The target is part of NADP+-dependent succinate-semialdehyde dehydrogenase from Pseudomonadota, an enzyme that oxidizes succinate semialdehyde to succinate.

Its sequence is: METVANFIHGECVTGSGQRIQAIFNPATGEQIRQVVMSTAQETERAIAAAQQAFAAWSRQSPLKRARVLFRFKALLEQNMDSLARLVSEEHGKVYSDAVGELTRGLEVVEFACGIPHLQKGEHSANVGTGVDSHSLMQPLGVCAGVTPFNFPAMVPMWMFPIALATGNTFVLKPSEKDPSLPLALAKLLKEAGLPDGVFNVVQGDKEAVDVLLTDPRVQAVSFVGSTPIAEYIYQTASAHGKRCQALAGRKTTAF

The site is a mostly helical surface, and the binder is a 124-residue nanobody that starts as: QVQLVESGGGLVQAGDSLTLSCAASGRTFSLNAMGWFRQHPGKEREFVASINWTGDSTYYADSVKGRFTISRDDVKNMVYLQMNSLKPEDTAVYYCAASDNIFAGRISELKNYWGQGTQVTVSS

Predicted complex (target, then binder):
């Protein structure tokens, strides 16, 4: 039985925890894979990798960061069929809906590729006023995302590309029900030239999420999911001084 | 165009080691299962080894288990076959193969792309 790994410091790492969850193909009802629920310690290792990568990544020029994202966009386009089949296999949506989800996510990657030009335009506009007002997007540090079952590709792709383009590092905790697509995204990011530790994936459930919400190294948390979980995440992250965006209370709508 | 190109074959003596490499071009295979097959003179191709897309599941024919190791480097778009304790029975043309499917760890699913092959000859 194939096990969906974590992605920590540029490597696929099989989880060492004892809790294993089956992954099913909803169309066939058959178990196709399994996933290990990551421990708090494994989650802390992913956060440490992201923190260690932050200094170099945040000091990289915006143009060089964008070039990684351009290569990532090209790899996503090249691999659309494989990615869409992966979404369909674990989520159960039809192939065309999976392509549509990925296409909407690609639009955000394309936007993130343009961030250096936007920053350059803002600087040029402000220089002529005689008041030094740099509209510099300052990286925060380690950002985390917790994403739902219903959009295993689109919702993560709403979160991490912009964070990475602006110089942040990232730890993603995808839904344990369809975790393979985010792992594929991580592998393509590394192939695109993203330095090790800049993007990490931790498979798991509440134990992993609680670490992301409470670890002082995590500066920001994004969440999309159910209302009770969004309230918990917002309250817990805010209590630990983190910037938090939690979207909830209904079916997630596409942009 | 998509190509798989094997290298590292040659003439060796029984008991020697040899490393085969497979360079993929024209697309990435980081999201694909990869494998090795071989063809003895006058026979059909037979399965040797396969590796899944993450590298953490590997499969081997009984005749090579414990002697051969498959590995991959997705950044370089490469697949390797380390062949230790070579026997005259290992003499064959070795082919790199890839699947269109992401999670194809089985022989029947590794037949979408083929390399041209590299000769390995093991003398007594």
């Amino acid at each position: 039985m194939e096990t969906v790994a974590n992605f920590i410091h540029g490597e696929c790492v099989t989880g060492s925890g004892q809790r294993i969850q089956a992954i099913f193909n909803p169309a066939t009802g058959e178990q196709i894979r399994q996933v290990v629920m990551s421990t708090a310690q494994e989650t802390e290792r992913a956060i440490a990798a992201a923190q260690q990568a932050f200094a170099a990544w945040s000091r990289q020029s915006p143009l060089k960061r964008a070039r990684v994202l351009f290569r990532f966009k090209a790899l996503l386009e090249q691999n659309m069929d494989s990615l869409a089949r992966l979404v369909s296999e674990e989520h159960g949506k039809v192939y065309s809906d999976a392509v549509g989800e990925l296409t909407r996510g690609l639009e955000v990657v394309e936007f993130a590729c343009g961030i250096p030009h936007l920053q350059k335009g803002e600087h040029s506009a402000n220089v002529g006023t005689g008041v030094d007002s740099h509209s510099l997007m300052q990286p925060l540090g380690v950002c985390a995302g917790v994403t739902p079952f219903n959009f295993p590709a689109m919702v993560p792709m709403w979160m991490f590309p912009i964070a990475l383009a602006t110089g942040n590092t990232f730890v993603l905790k995808p839904s344990e029900k369809d975790p393979s697509l985010p792992l594929a995204l991580a592998k393509l990011l590394k192939e695109a030239g993203l330095p090790d530790g800049v993007f990490n994936v931790v498979q798991g459930d509440k134990e992993a999420v609680d670490v992301l919400l409470t670890d002082p190294r995590v500066q920001a948390v994004s969440f999309v999911g159910s209302t009770p979980i969004a309230e918990y995440i917002y309250q817990t992250a805010s209590a630990h001084g983190k910037r938090c965006q939690a979207l909830a209370g209904r079916k997630t709508t596409a942009f | 165009q998509v190509q798989l190109v094997e290298s590292g074959g040659g003439l060796v003596q029984a008991g020697d080691s040899l490393t085969l490499s497979c360079a993929a071009s024209g697309r990435t295979f980081s999201l694909n299962a990869m494998g090795w097959f071989r063809q003895h003179p006058g026979k059909e191709r037979e399965f040797v080894a396969s590796i899944n897309w993450t590298g953490d599941s590997t499969y081997y024919a009984d005749s090579v288990k414990g002697r051969f190791t498959i590995s991959r480097d997705d950044v370089k778009n490469m697949v390797y076959l380390q062949m230790n304790s070579l026997k005259p029975e290992d003499t064959a043309v070795y082919y790199c193969a890839a699947s269109d499917n992401i999670f194809a760890g089985r022989i029947s699913e590794l037949k979408n792309y083929w390399g041209q092959g590299t000769q390995v000859t093991v003398s007594s």

Target helices supply hydrophobic L83, L86, L183, A184 and L188 among polar S82, S180, K187 and E191, while strands and a loop add C12, R33 and E2. Numbering is sequential along each chain and follows no antibody scheme. All structures and outcomes here are computed predictions, plausible but untested by experiment.

The starting design is the initial baseline, and the first variant is R27Y/I102F. In CDR1, R27 grazes target Q78, N79 and S82, while I102 in CDR3 rests on target S82 and L86. Predicted affinity is lower. The variant cannot be placed reliably, so contacts do not show which substitution is responsible.

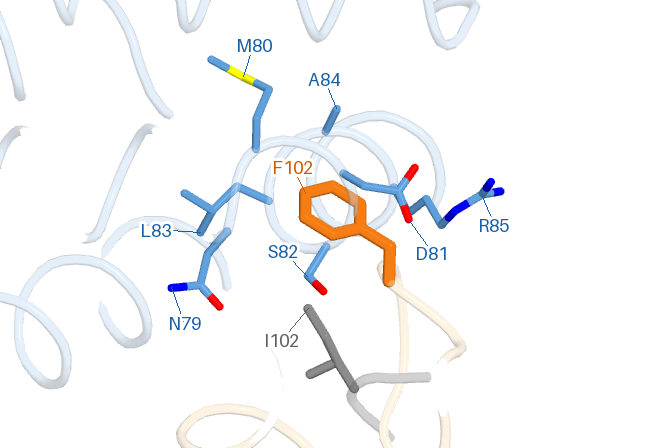
I102F overlaid on the earlier pose near target S82 and L83, with the old side chain gray, the new orange and target residues blue. Here and below, any dashes link polar atoms that lie close in one sampled model; the description keeps to bonds found in a majority of the models.

I102A shortens the same isoleucine that lies against target S82 and L86. It is computed to be favorable and becomes the baseline. Alanine makes no stable contact, but binder L31 gains target K187, and binder W53 gains target L86 and S180. The smaller residue may let the other loops settle closer.

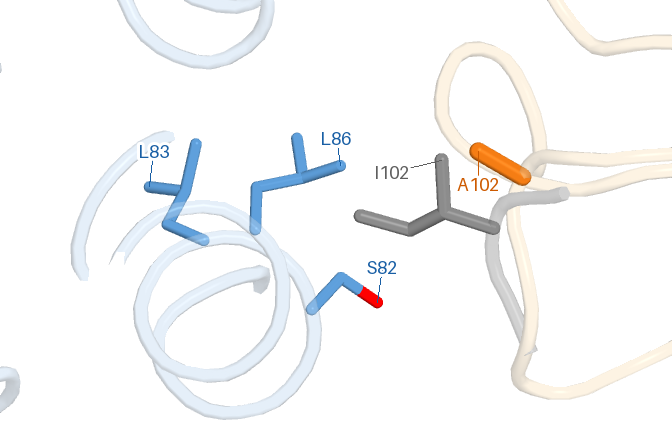
I102A beside target S82, L83 and L86.

W53L/G105D replaces a CDR2 tryptophan spanning target L86, S180, L183, A184 and K187, and a CDR3 glycine whose backbone hydrogen-bonds to target E2. The variant is far inferior by the score, and no reliable pose emerges. Leucine probably cannot cover the tryptophan's broad patch, and aspartate may repel E2, but the effects are not separated.

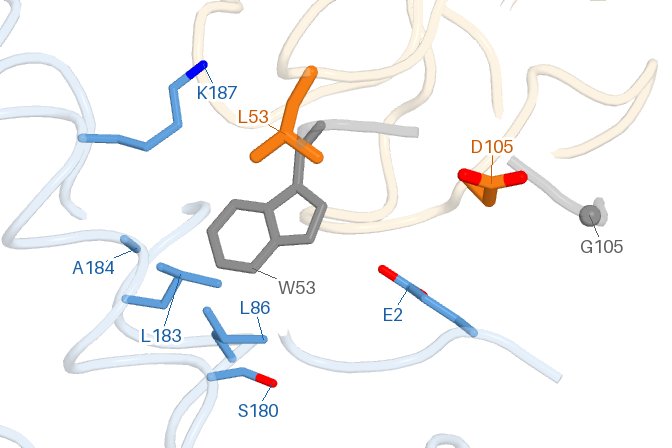
W53L/G105D with target E2, L86, L183 and K187.

In T54S/F103L, the original CDR2 threonine touches target C12, and the CDR3 phenylalanine lies against target E2, R33 and L86. The pair is computed to be unfavorable. Serine only brushes C12, while leucine keeps L86 but trades E2 and R33 for target E89. Losing either the methyl group or the aromatic ring could loosen the fit.

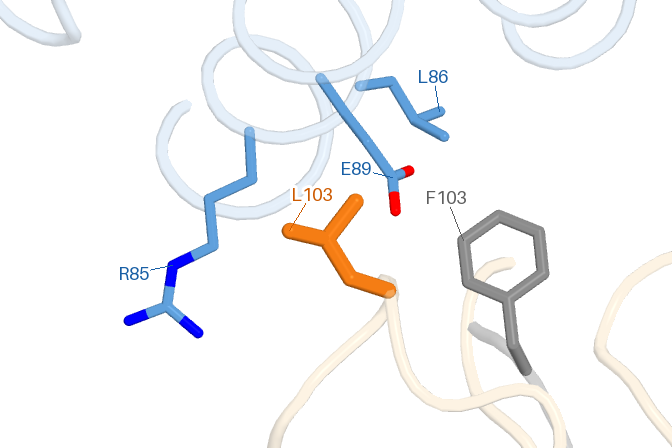
F103L near target R85, L86 and E89, with the old binder overlaid on the new pose.

F103Y/A104V alters that phenylalanine and the adjacent alanine, whose backbone hydrogen-bonds to target E2. Predicted affinity is much lower. Tyrosine retains only target L86, valine makes no lasting contact, and binder W53 loses some packing. One of the enlarged side chains may push CDR3 away from E2.

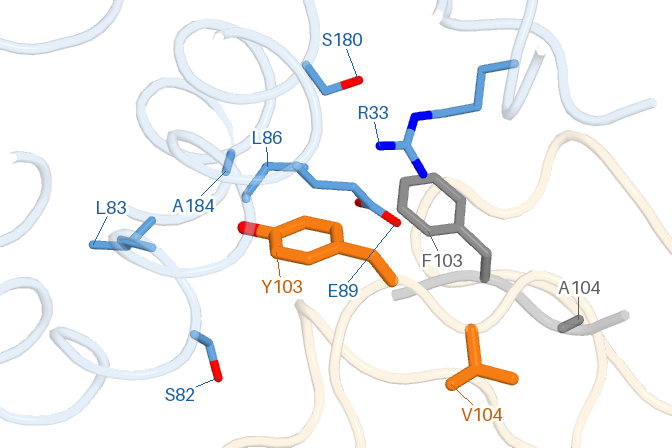
F103Y/A104V with target R33, L86 and S180.

F103Y alone adds a hydroxyl to the ring that meets target E2, R33 and L86. The score is essentially unchanged, and phenylalanine stays. Tyrosine keeps E2 and R33 and exchanges L86 packing for a hydrogen bond to target S180, apparently an even trade. This implicates A104V in the preceding loss, at least alongside tyrosine.

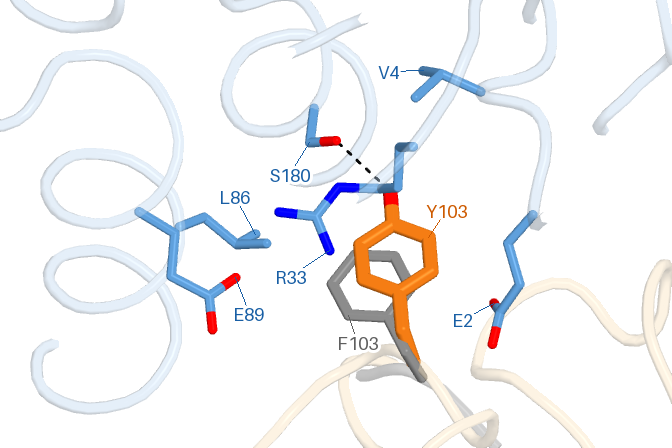
F103Y among target E2, R33, L86 and S180.

N52S/A102L changes a CDR2 asparagine that packs against and hydrogen-bonds to target E2, along with an alanine lacking stable contacts. This variant is inferior by the score. Serine scarcely reaches E2, leucine only skims target S82 and L86, and binder W53 loses target L86 and S180. The lost hydrogen bond and thinner packing may both contribute.

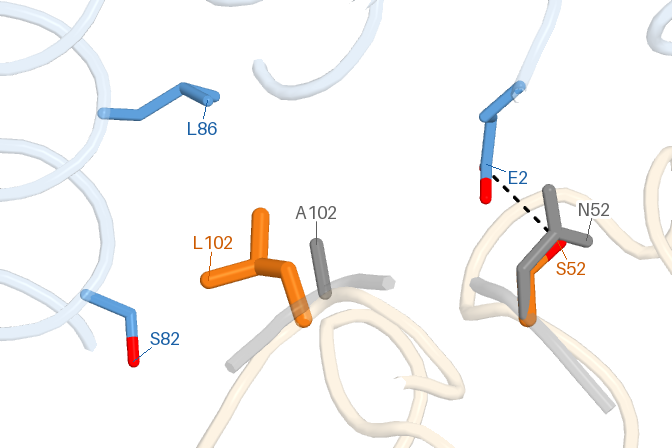
N52S/A102L with target E2, S82 and L86.

T28L/S30I replaces two CDR1 residues whose hydroxyls hydrogen-bond to target E191. Predicted affinity is about the same, so the baseline stands. Both new side chains lie against E191, and isoleucine also reaches target L188 while preserving the backbone bond to target K187. Nonpolar packing seems to compensate for the missing hydrogen bonds.

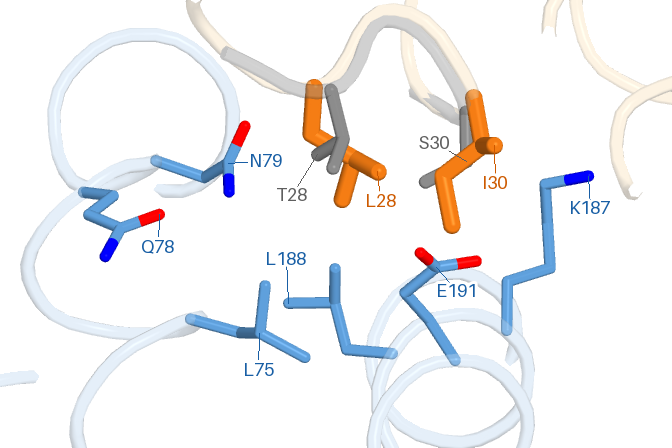
T28L/S30I near target K187, L188 and E191.

Y59H/D100E involves two peripheral residues, Y59 grazing target E2 and D100 grazing target S82 and R85. It is computed to be neutral and is not retained. Histidine remains marginal, glutamate hydrogen-bonds to S82, and binder R106 gains a salt bridge to target E89. Repulsion between the new glutamate and target D81 may cancel these gains.

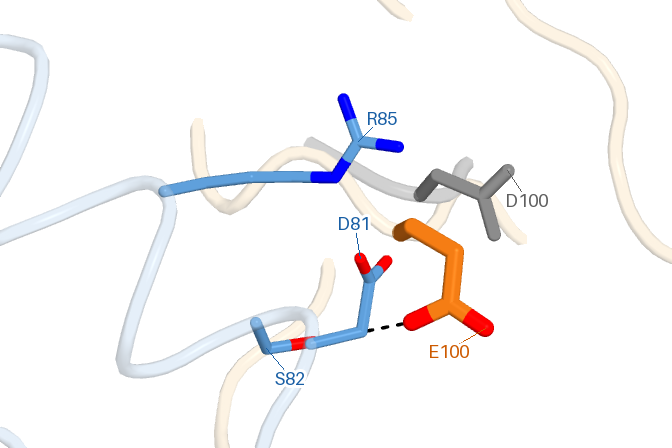
D100E beside target D81, S82 and R85.

L31Q puts an amide in place of the CDR1 leucine nestled among target N79, L83, A184, K187 and L188. Predicted affinity is far lower, and the binder has no dependable placement. This largely hydrophobic pocket probably cannot repay the cost of stripping water from glutamine.

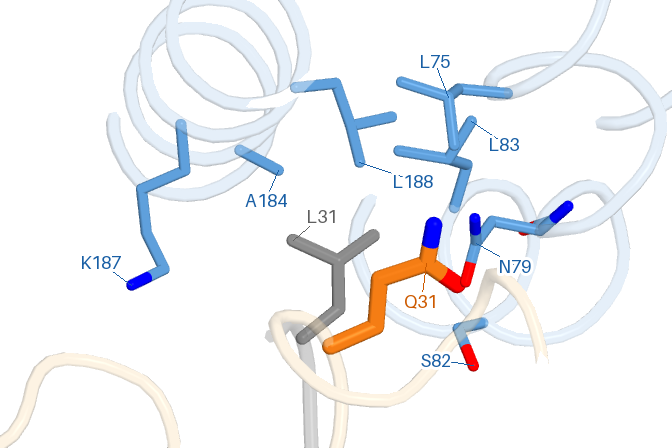
L31Q overlaid on the earlier pose among target L83, A184 and L188.

S57N/F103Y pairs a change to the CDR2 serine touching target E2 with a change to the ring on target E2, R33 and L86. The variant is level with the baseline by the score and is set aside. Asparagine touches E2 as serine does, and tyrosine again trades L86 for a bond to target S180, suggesting little net gain.

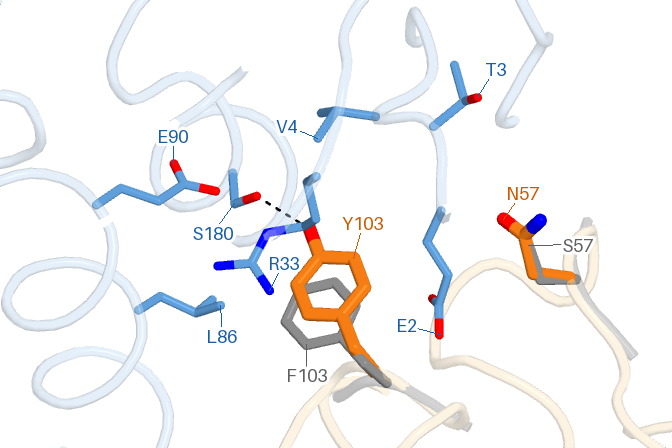
S57N/F103Y with target E2, R33, L86 and S180.

S30V/F103Y combines the same ring substitution with replacement of the serine bonded to target K187 and E191. It is superior by the score, and both substitutions carry forward. Valine keeps the backbone bond and adds packing against K187, although binder D74 loses its salt bridge to that lysine. Tyrosine now bonds to target S180 without giving up L86. Since F103Y alone is neutral, the gain likely comes from valine or from the pairing.

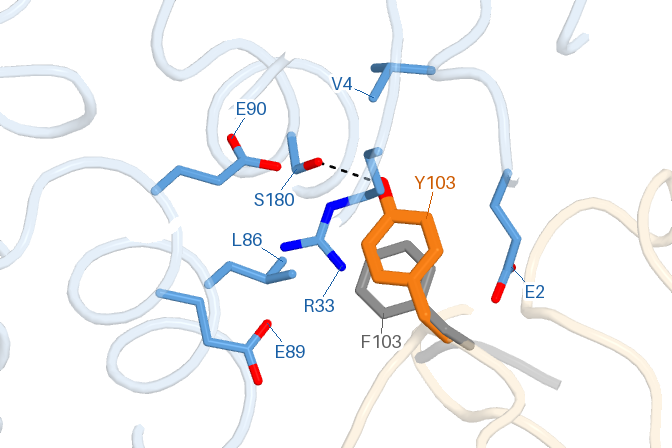
F103Y surrounded by target E2, R33, L86 and S180.

In D56L/A102F, the outgoing CDR2 aspartate only brushes target T3 and T14, and the alanine hardly reaches target L86. Predicted affinity is higher, making this the baseline. Leucine rests on target C12 and phenylalanine on target S82 and L86, while binder T28 gains target L75. Added hydrophobic contact at either position could explain the result. Position 102 evidently can accommodate bulk in this setting, despite the earlier benefit of alanine.

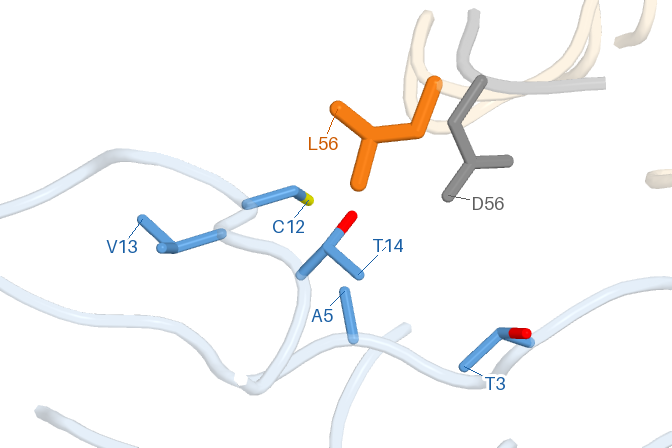
D56L near target T3, C12 and T14.

R27Y/Y103E replaces an arginine now hydrogen-bonded to target N79, and the tyrosine that lies on target E2 and R33 and bonds to R33 and S180. The pair is computed to be strongly unfavorable and yields no trustworthy pose. Glutamate lacks the ring and may repel E2. R27Y appears in two inferior variants, but neither isolates its effect.

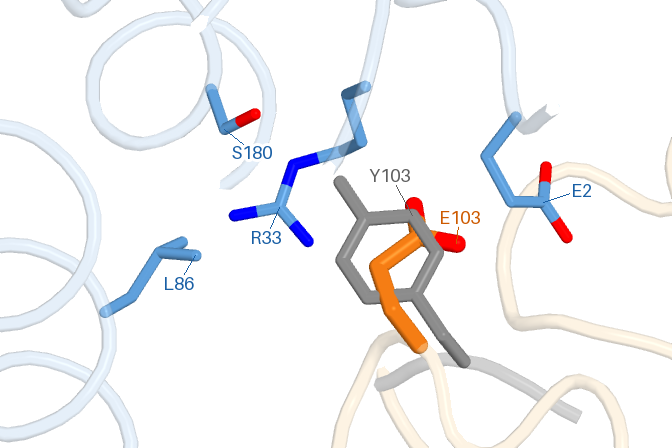
Y103E overlaid on the earlier pose near target E2, R33 and S180.

Y103K exchanges that tyrosine, with its contacts to target E2, R33 and S180, for lysine. By the score it is far inferior, and its placement is uncertain. A flexible, charged chain probably cannot reproduce the ring's packing, and it may also repel R33.

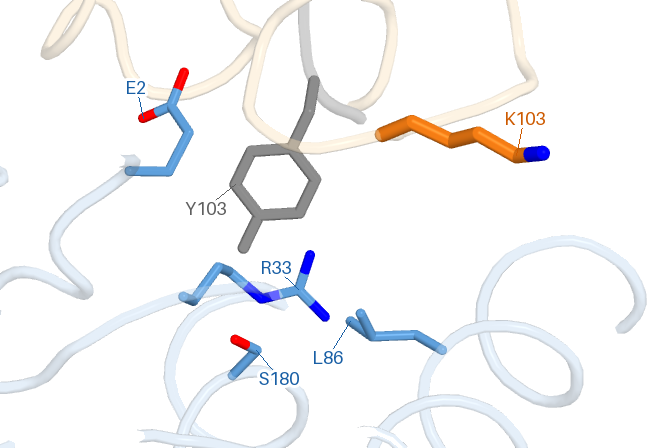
Y103K overlaid on the earlier pose near target E2, R33 and S180.

N52R/Y103N changes the same tyrosine and the asparagine hydrogen-bonded to target E2. Predicted affinity is much lower. Arginine forms a salt bridge with E2 but approaches the positive target R33, while the new asparagine bonds to target R33 and E89 without the ring's packing. Binder R27, V30 and S57 also lose hydrogen bonds. The new polar contacts appear insufficient to offset these costs.

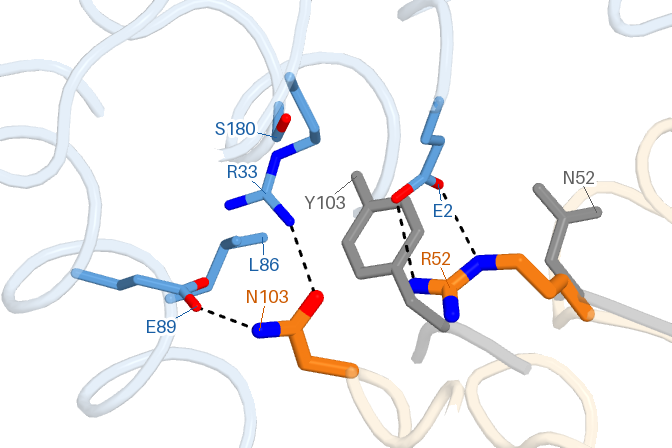
N52R/Y103N with target E2, R33, E89 and S180.

The best design overall is S30V/D56L/I102F/F103Y relative to the start, to which it is far superior by the score, and its interface is predicted with confidence.

Its sequence is: QVQLVESGGGLVQAGDSLTLSCAASGRTFVLNAMGWFRQHPGKEREFVASINWTGLSTYYADSVKGRFTISRDDVKNMVYLQMNSLKPEDTAVYYCAASDNFYAGRISELKNYWGQGTQVTVSS

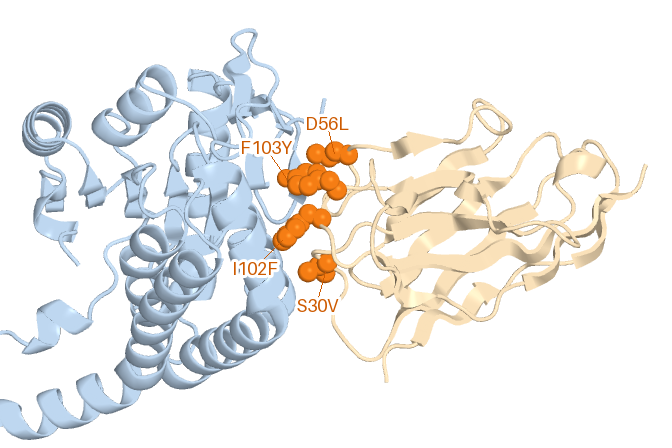
The whole final complex, with the target pale blue, the binder pale orange and side chains that differ from the start as orange spheres.

The predictions favor a binder anchored by L31, W53 and an aromatic residue at 103. Leucine suits the pocket by target A184 and L188, and tryptophan covers target L183, A184 and K187, although its importance is inferred from a paired substitution. Phenylalanine or tyrosine at 103 lies against target E2 and R33, with tyrosine also bonding to S180.

Around these anchors, the favored combination has binder V30 against target K187 and E191, binder T54 and L56 on target C12, and binder F102 on target S82 and L86, though the preferred size at 102 seems to depend on context. Target E2 is met by neutral hydrogen-bonding side chains, binder N52, S57 and Y59.

The clearest things to avoid are glutamine at binder position 31 and lysine at 103, and every variant lacking a ring at 103 has lower predicted affinity. Valine at 104 is disfavored beside Y103. Paired substitutions also suggest caution about tyrosine at 27, aspartate at 105, and replacing N52 or W53.